Interviewer: The site on our target, a DRBM domain-containing protein from Sistotremastrum, mixes greasy side chains with acidic and basic ones across strands, a loop and a helix. How does an antibody Fv cover the greasy parts without leaving polar groups stranded from water? Here are the sequences.

Target: MADFKAVILGHTFVSSTQKPYVTQLTELAAQNRVTLEWAEVREGPEQTTIWYCYPIVNGQAWASYNQAGSSKKEAKEKSAAETVRMLRRSNGGK

Starting Fv: VH: EVQLVQSGAEVKKPGESLKISCKGSGYTFTAYLIGWVRQMPGKGLEWMGFILPAKERANYAPSFQGQVTISADKSISTAYLQWSSLKASDTAMYYCARLGLRVPPGAFDSWGQGTLVTVSS VL: DIQMTQSPSSLSASVGDRVTITCRASQSVGRKLAWYQQKPGKAPKLLIYAADTLESGVPSRFSGSGSGTDFTLTISSLQPEDFATYYCQQGFIVPYTFGQGTKVEIK

Co-folded model of the target and the binder:
Amino acid sequence: MADFKAVILGHTFVSSTQKPYVTQLTELAAQNRVTLEWAEVREGPEQTTIWYCYPIVNGQAWASYNQAGSSKKEAKEKSAAETVRMLRRSNGGK
Amino acid sequence: EVQLVQSGAEVKKPGESLKISCKGSGYTFTAYLIGWVRQMPGKGLEWMGFILPAKERANYAPSFQGQVTISADKSISTAYLQWSSLKASDTAMYYCARLGLRVPPGAFDSWGQGTLVTVSS
Amino acid sequence: DIQMTQSPSSLSASVGDRVTITCRASQSVGRKLAWYQQKPGKAPKLLIYAADTLESGVPSRFSGSGSGTDFTLTISSLQPEDFATYYCQQGFIVPYTFGQGTKVEIK
């Protein structure tokens, strides 16, 4: 199994409104034969629904990168960004 | 109302197998990680691992990898902790607990009542 | 693995006292720190998550503070029902780890 955390740490991500982190992680996973899926959980009444998302990498939940949003898309993008941010933080400190 | 109800206390001999259960209700069972926590007599809490029932794949703490099996049957909203061959050192209280989804994550917001497992010759 | 160290291991206090328990992580856990209360023969109960946020239904006399490596649980005015063992737990990185516990006893 490829060490996808190491792959993410070695990759140069771009900050662009045209290339979301979800897209970049999806491409990177495919390039490295990593199965990337997402947990997507809806909670709350229909008018105040909250979506939670976090990555599932080769069938294992990366729950530490859970994020919330008013839509699946927003929650997923926040979780993708959090994944990149936290891995860099834990590897490089500051 | 979120509830996790565990199977009853067990008294076993070394070498026997055992499978204990944790039934969740009052929430979307398949959407939350269920963890298992060991508390040895007179000791603190140890995280053993968790499973996302929707994917039926578990993460284990290194010291428990290969020592136990964590599984789930999503059709009956139940998670399991299983030993193929019990040791006397497995004598402990075992809790299941649900990992909350509030951000930032990492806290267990609902706990089962515990299952006491006693393994003695 | 991130080691969580609580201080003190035990304490005696009177009803009405202000009680402070500390928790130190061996490396930064950001704000991914939870506090639990456990009474004898009972399951742990979540008191505080995200370092300082009270779980629903938890009395306001409980508070948490800190970030990074140093965290504090405070009970502003100890009540008879607060005699228990308290645990901190980091949720930053697996394996999730707990402090060794702090037993609070009545004086």
């Amino acid at each position: 199994m490829a060490d996808f955390k190491a792959v993410i740490l070695g990759h140069t991500f771009v900050s662009s409104t045209q290339k979301p982190y979800v897209t970049q992680l999806t491409e990177l996973a495919a390039q490295n034969r990593v199965t990337l899926e997402w947990a997507e959980v809806r909670e709350g009444p229909e008018q105040t629904t909250i979506w939670y998302c976090y990555p599932i990498v080769n069938g294992q939940a990366w729950a530490s990168y859970n994020q919330a949003g008013s839509s699946k898309k927003e929650a997923k993008e926040k979780s993708a960004a959090e994944t990149v941010r936290m891995l860099r933080r834990s590897n490089g400190g500051k | 109302e979120v509830q996790l109800v565990q199977s009853g206390a067990e008294v076993k001999k070394p070498g026997e197998s055992l499978k204990i259960s944790c039934k969740g209700s009052g929430y979307t069972f398949t959407a939350y990680l269920i963890g298992w926590v060991r508390q040895m007599p007179g000791k603190g809490l140890e995280w053993m691992g968790f499973i996302l029932p929707a994917k039926e794949r578990a993460n284990y703490a290194p010291s428990f990898q290969g020592q136990v099996t964590i599984s789930a049957d999503k059709s009956i909203s139940t998670a399991y902790l299983q030993w193929s061959s019990l040791k006397a050192s497995d004598t402990a209280m075992y809790y299941c607990a649900r990992l909350g989804l509030r951000v930032p994550p990492g806290a267990f917001d609902s706990w089962g009542q515990g299952t006491l497992v006693t393994v003695s010759s | 693995d991130i080691q969580m160290t609580q201080s003190p291991s035990s304490l005696s206090a009177s009803v009405g006292d202000r009680v402070t328990i500390t928790c130190r992580a061996s490396q930064s856990v950001g704000r991914k720190l939870a506090w639990y209360q456990q009474k004898p023969g009972k399951a742990p109960k979540l008191l505080i998550y995200a370092a300082d946020t009270l779980e629903s239904g938890v009395p306001s006399r409980f508070s948490g503070s800190g970030s990074g490596t140093d965290f504090t649980l405070t009970i502003s005015s100890l009540q008879p029902e607060d005699f228990a063992t308290y645990y901190c737990q980091q949720g930053f990185i697996v394996p999730y780890t707990f402090g060794q516990g702090t037993k609070v006893e009545i004086k």

Designer: Every structure and binding outcome here is computed, not measured. HC and LC mark the antibody's heavy and light chains, each numbered sequentially, and residues without a chain label belong to the target.

Interviewer: Could HC R57→E give the binder a tighter hold?

Designer: No, the predicted hold stays similar. The arginine only grazes target G59, and the glutamate rests against that same loop residue. Charge seems to matter little here, and the starting design stays.

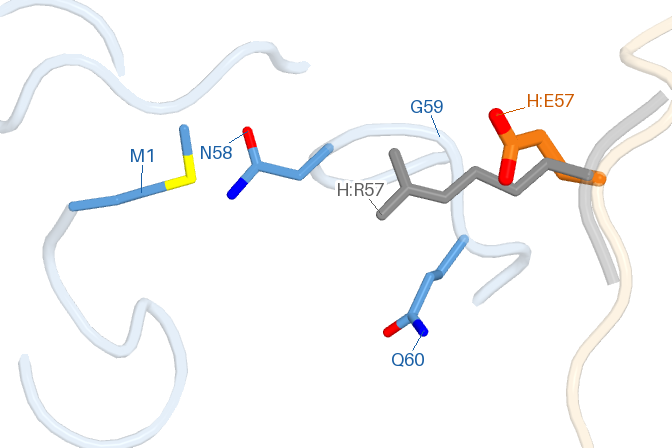
HC R57→E near target N58, G59 and Q60, with the old side chain gray, the new one orange and target residues blue. Dashes in these pictures mark polar contacts in a single prediction; a bond that most other predictions lack is treated as absent in the text.

Interviewer: Any binding penalty from HC L101→H + HC P105→I?

Designer: Yes, a large predicted penalty. HC L101 lies against target V41 and Y52, its backbone hydrogen-bonding to N66, while HC P105 sits against S64 and N66. This CDR-H3 candidate has no reliable modelled placement, so its contacts are unknown and neither mutation can be blamed alone. Both are dropped.

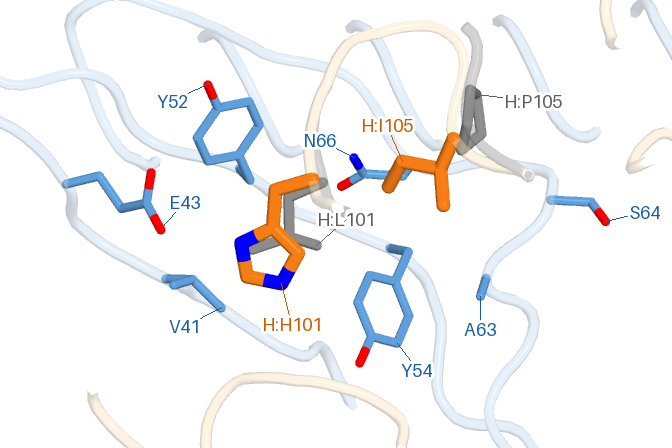
HC L101→H + HC P105→I laid onto the earlier design's pose, with target V41, Y52, S64 and N66.

Interviewer: Does LC K32→Y show enhanced affinity over the best design so far?

Designer: Yes, predicted affinity is enhanced, and the mutation is kept. The CDR-L1 lysine forms a salt bridge with target E82 and a hydrogen bond to the S64 backbone. Tyrosine instead hydrogen-bonds to E82 and leans on M86. A ring with a polar tip probably suits this half acidic, half greasy stretch of helix.

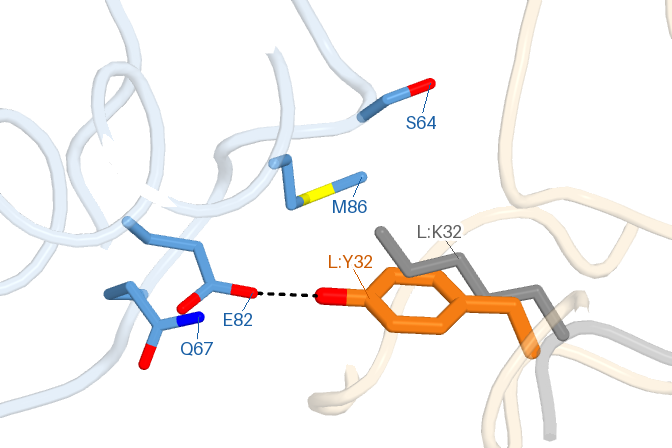
LC K32→Y with target S64, E82 and M86.

Interviewer: Could HC R57→K + HC N59→W tighten the hold?

Designer: No, the predicted hold is far looser, so neither stays. In the best design so far, HC R57 hydrogen-bonds to the target N58 backbone and touches G59, while HC N59 rests on Q60. The candidate cannot be placed with confidence. Tryptophan may crowd the target loop, but the lysine could contribute too.

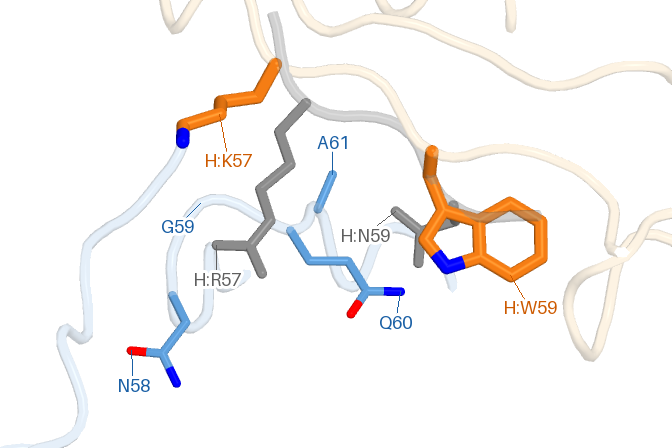
HC R57→K + HC N59→W with target N58, G59, Q60 and A61.

Interviewer: Is there a penalty for LC G30→D + LC F92→A?

Designer: None; the prediction is a bonus, and both carry forward. Glycine hardly reaches target R89, whereas aspartate forms salt bridges with R85 and R89 and touches M86. At LC 92, alanine gives up the ring's contact with M86 but keeps the backbone hydrogen bond to S64. Charge pairing is a plausible source of the gain, though the mutations arrive together.

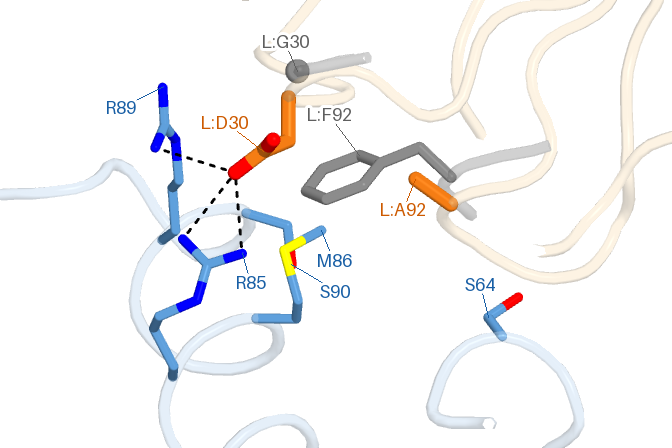
LC G30→D + LC F92→A with target S64, R85, M86 and R89.

Interviewer: Is affinity enhanced with LC S28→G?

Designer: No, computed affinity is comparable, and serine stays. Its hydrogen bond to target R89 disappears, leaving glycine just brushing S90. That bond seems to be worth little, perhaps because water can replace it.

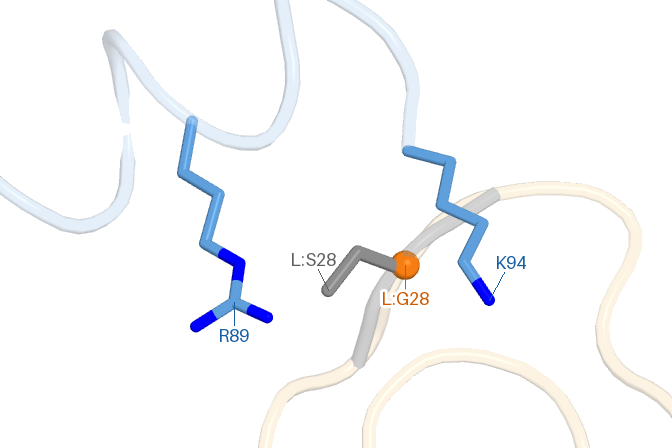
LC S28→G with target R89 and K94.

Interviewer: Might HC L33→H grip the target more tightly?

Designer: No, the predicted grip is much looser, so leucine remains. This CDR-H1 side chain rests on target A61, and no trustworthy pose emerges with histidine. My inference is that a polar ring fits poorly against that small nonpolar surface.

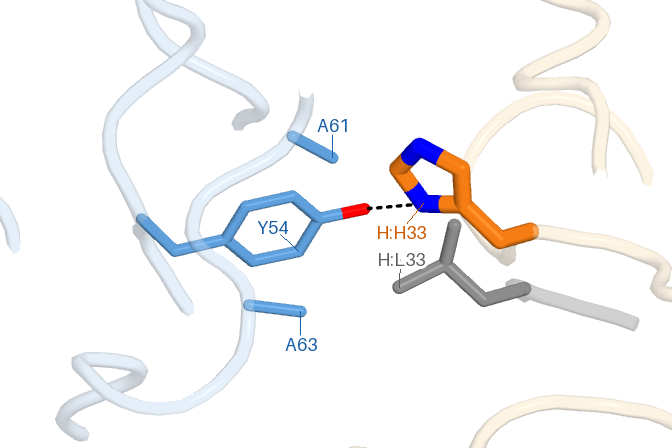
HC L33→H with target Y54, A61 and A63.

Interviewer: Does LC D30→G + LC Y32→F carry a binding penalty?

Designer: Yes, a penalty is predicted, and the candidate is set aside. Glycine loses the salt bridges to target R85 and R89 and its contact with M86. Phenylalanine still touches M86 but lacks the hydroxyl that bonds to E82. LC I93 also leaves S90. The polar contacts with the helix appear useful collectively, though their shares cannot be separated.

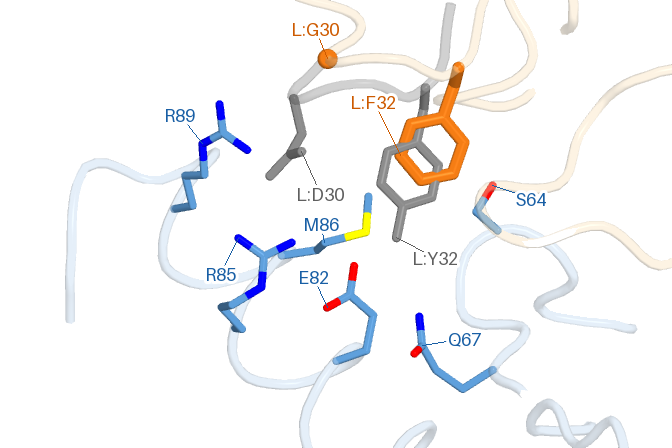
LC D30→G + LC Y32→F with target E82, R85, M86 and R89.

Interviewer: Does HC L52→V + HC R102→H enhance affinity?

Designer: No, modelled affinity is greatly diminished, and neither is kept. HC L52 skims target Y54 and I56, while valine skims A61. HC R102 scarcely meets N66, but the histidine's backbone hydrogen-bonds to it, and HC L101 loses its own bond there. HC F50 gains contact with A61, and LC D30 ends up near the like-charged E82. Repulsion and a rearranged CDR-H3 may both cost something.

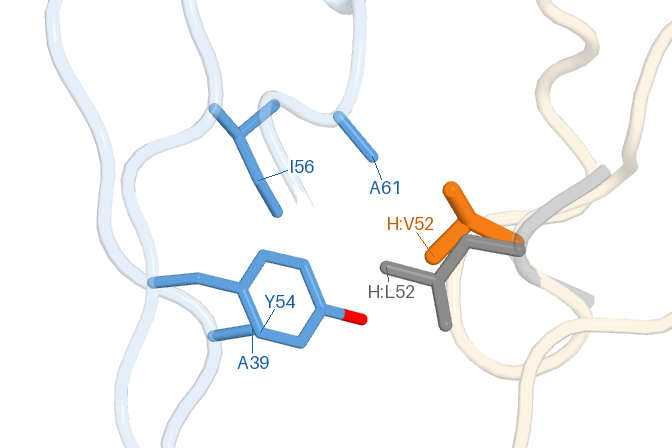
HC L52→V with target Y54, I56 and A61.

Interviewer: Could HC L101→I strengthen the hold?

Designer: No, the expected hold is about the same, so leucine stays. Isoleucine preserves the packing against target V41 and Y52 and the backbone bond to N66, and HC V103 now touches N66 too. Either aliphatic shape seems to serve.

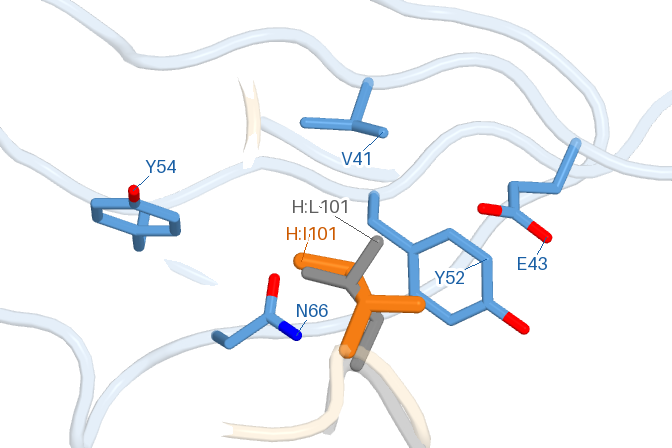
HC L101→I with target V41, Y52 and N66.

Interviewer: Any cost to binding from HC L101→W + LC D30→W?

Designer: Yes, there is a predicted cost, and both are discarded. HC W101 keeps the leucine's contacts and spreads over target A39, E40, C53 and Y54. LC W30 lies against M86 and R89 but forms no salt bridges. HC R102 and HC V103 gain contacts with N66, yet HC A31 leaves V41, LC I93 leaves S90, and LC Y96 loses its bond to S64. The added packing apparently fails to repay those losses.

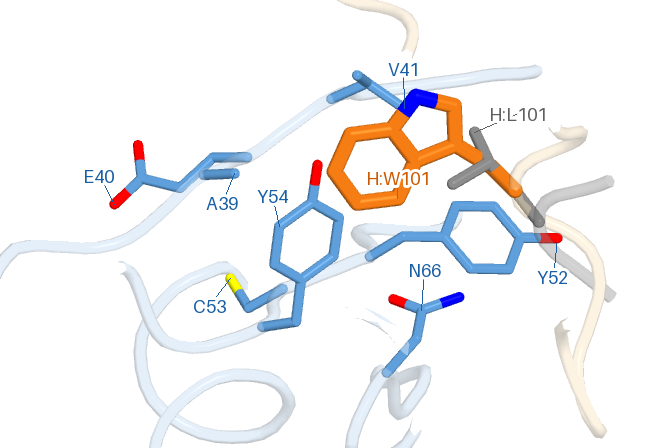
HC L101→W with target A39, V41, Y52, Y54 and N66.

Interviewer: Does the HC Y32→L candidate have higher affinity than the best design so far?

Designer: No, its predicted affinity is far lower, so tyrosine remains. Tyrosine hydrogen-bonds to target E43, whereas leucine, shorter and without a hydroxyl, finds no lasting contact. LC D30 also comes close to E82. Losing the bond to E43 is the most direct explanation I can infer.

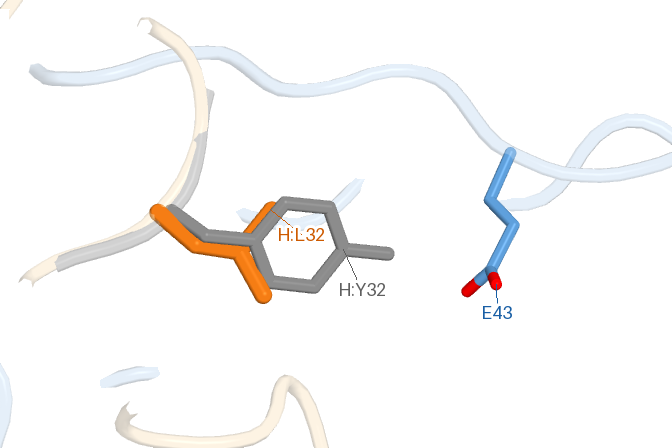
HC Y32→L with target E43.

Interviewer: Could LC V94→E give a tighter hold?

Designer: Yes, a tighter hold is predicted, and glutamate carries forward. The CDR-L3 valine has no consistent target contact, and glutamate only grazes A61. Elsewhere, HC L33 gains packing against Y54. These small changes do not really explain the improvement.

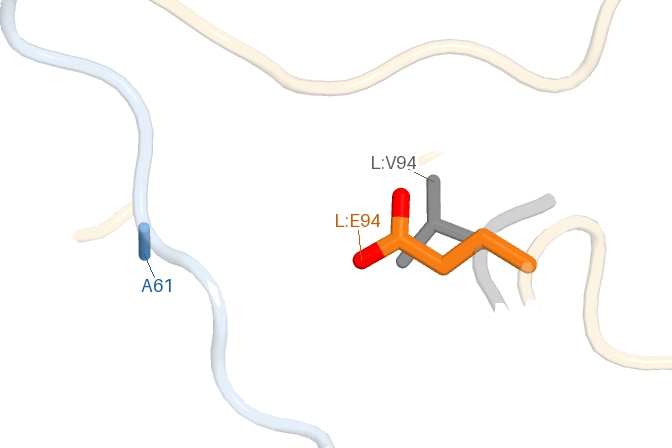
LC V94→E with target A61.

Interviewer: Any penalty from HC V103→P?

Designer: Yes, a heavy computed penalty, so valine stays. Proline keeps the contacts with target Y52 and Q67 and adds A68, while LC Y32 gains contacts with S64. However, HC L33 leaves Y54, hydrogen bonds from the HC A58 backbone to Q60 and from LC S28 to R89 vanish, and LC D30 nears E82. Proline restricts the backbone, which may shift how the whole Fv sits.

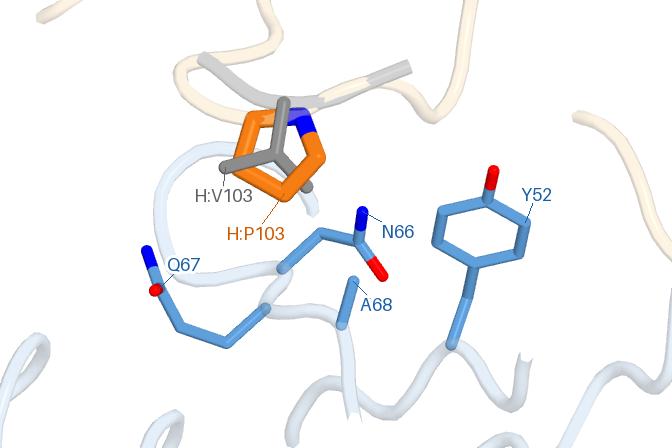
HC V103→P with target Y52, Q67 and A68.

Interviewer: Is affinity enhanced by HC L33→F + HC L52→V?

Designer: No, it is sharply diminished in the prediction, and both leucines remain. Phenylalanine adds target A63 to the existing Y54 and A61 contacts, while valine loses a faint touch on I56. The light chain gains hydrogen bonds to S90 and S64, but LC D30 approaches E82, HC A31 leaves V41, and HC R57 and HC A58 lose Q60. Both candidates containing HC L52→V fare badly, although neither isolates it.

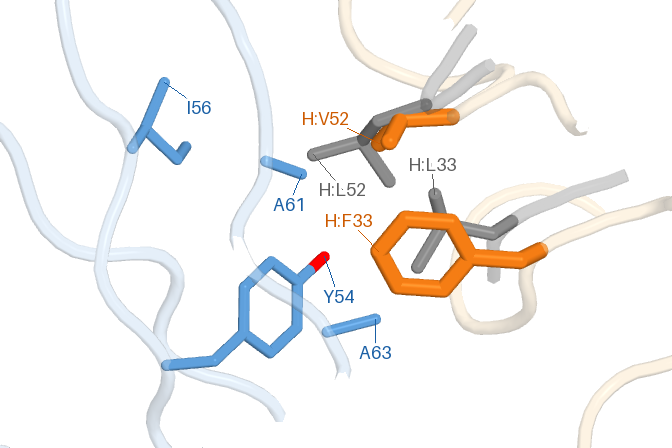
HC L33→F + HC L52→V with target Y54, I56, A61 and A63.

Interviewer: Could LC I93→E make the hold firmer?

Designer: Yes, the modelled hold is firmer, and the mutation is kept. Isoleucine rests on target S90, whereas glutamate forms a salt bridge with R89. LC D30 gives up R89 but retains R85, LC S28 now bonds to R89 through its backbone, and LC A92 loses its backbone bond to S64. Giving each arginine its own acidic partner may be better than sharing one.

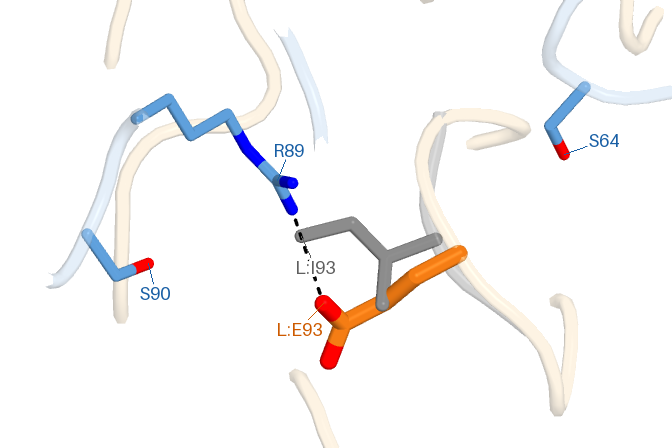
LC I93→E with target S64, R89 and S90.

Interviewer: Which design comes out best overall?

Designer: The one carrying LC G30→D + LC K32→Y + LC F92→A + LC I93→E + LC V94→E, with the heavy chain unchanged. It is predicted to bind far better than the start, and its interface is modelled with confidence.

Final Fv: VH: EVQLVQSGAEVKKPGESLKISCKGSGYTFTAYLIGWVRQMPGKGLEWMGFILPAKERANYAPSFQGQVTISADKSISTAYLQWSSLKASDTAMYYCARLGLRVPPGAFDSWGQGTLVTVSS VL: DIQMTQSPSSLSASVGDRVTITCRASQSVDRYLAWYQQKPGKAPKLLIYAADTLESGVPSRFSGSGSGTDFTLTISSLQPEDFATYYCQQGAEEPYTFGQGTKVEIK

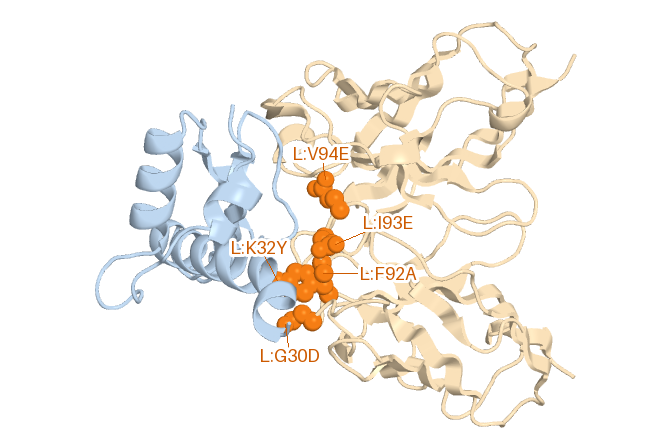
The whole final complex, with the target pale blue, the binder pale orange and side chains that differ from the start as orange spheres.

Interviewer: So what does this target want from a binder?

Designer: Along the helix, the predictions favor acids at LC 30 and LC 93 facing target R85 and R89, and tyrosine at LC 32 meeting both E82 and M86. They accept alanine at LC 92 alongside LC D30, and prefer glutamate at LC 94 for unclear reasons.

On the strands, they favor tyrosine at HC 32 for E43, leucine or isoleucine at HC 101 against V41 and Y52, valine at HC 103 against Y52 and Q67, and leucine at HC 33 against Y54 and the loop's A61. The model also pairs HC K55 with E37 and LC Y96 with S64, though neither is varied, and lays HC 57 to 59 along the target loop.

The predictions argue against histidine at HC 33, leucine at HC 32 and proline at HC 103. Paired mutations cast less certain doubt on bulky rings at HC 33, HC 59, HC 101 and LC 30, and on shortening HC L52. Poses that bring LC D30 near E82 repeatedly accompany much weaker predicted binding. Overall, the predictions favor matched charges and hydrogen bonds at the helix, with the heavy chain's existing fit preserved.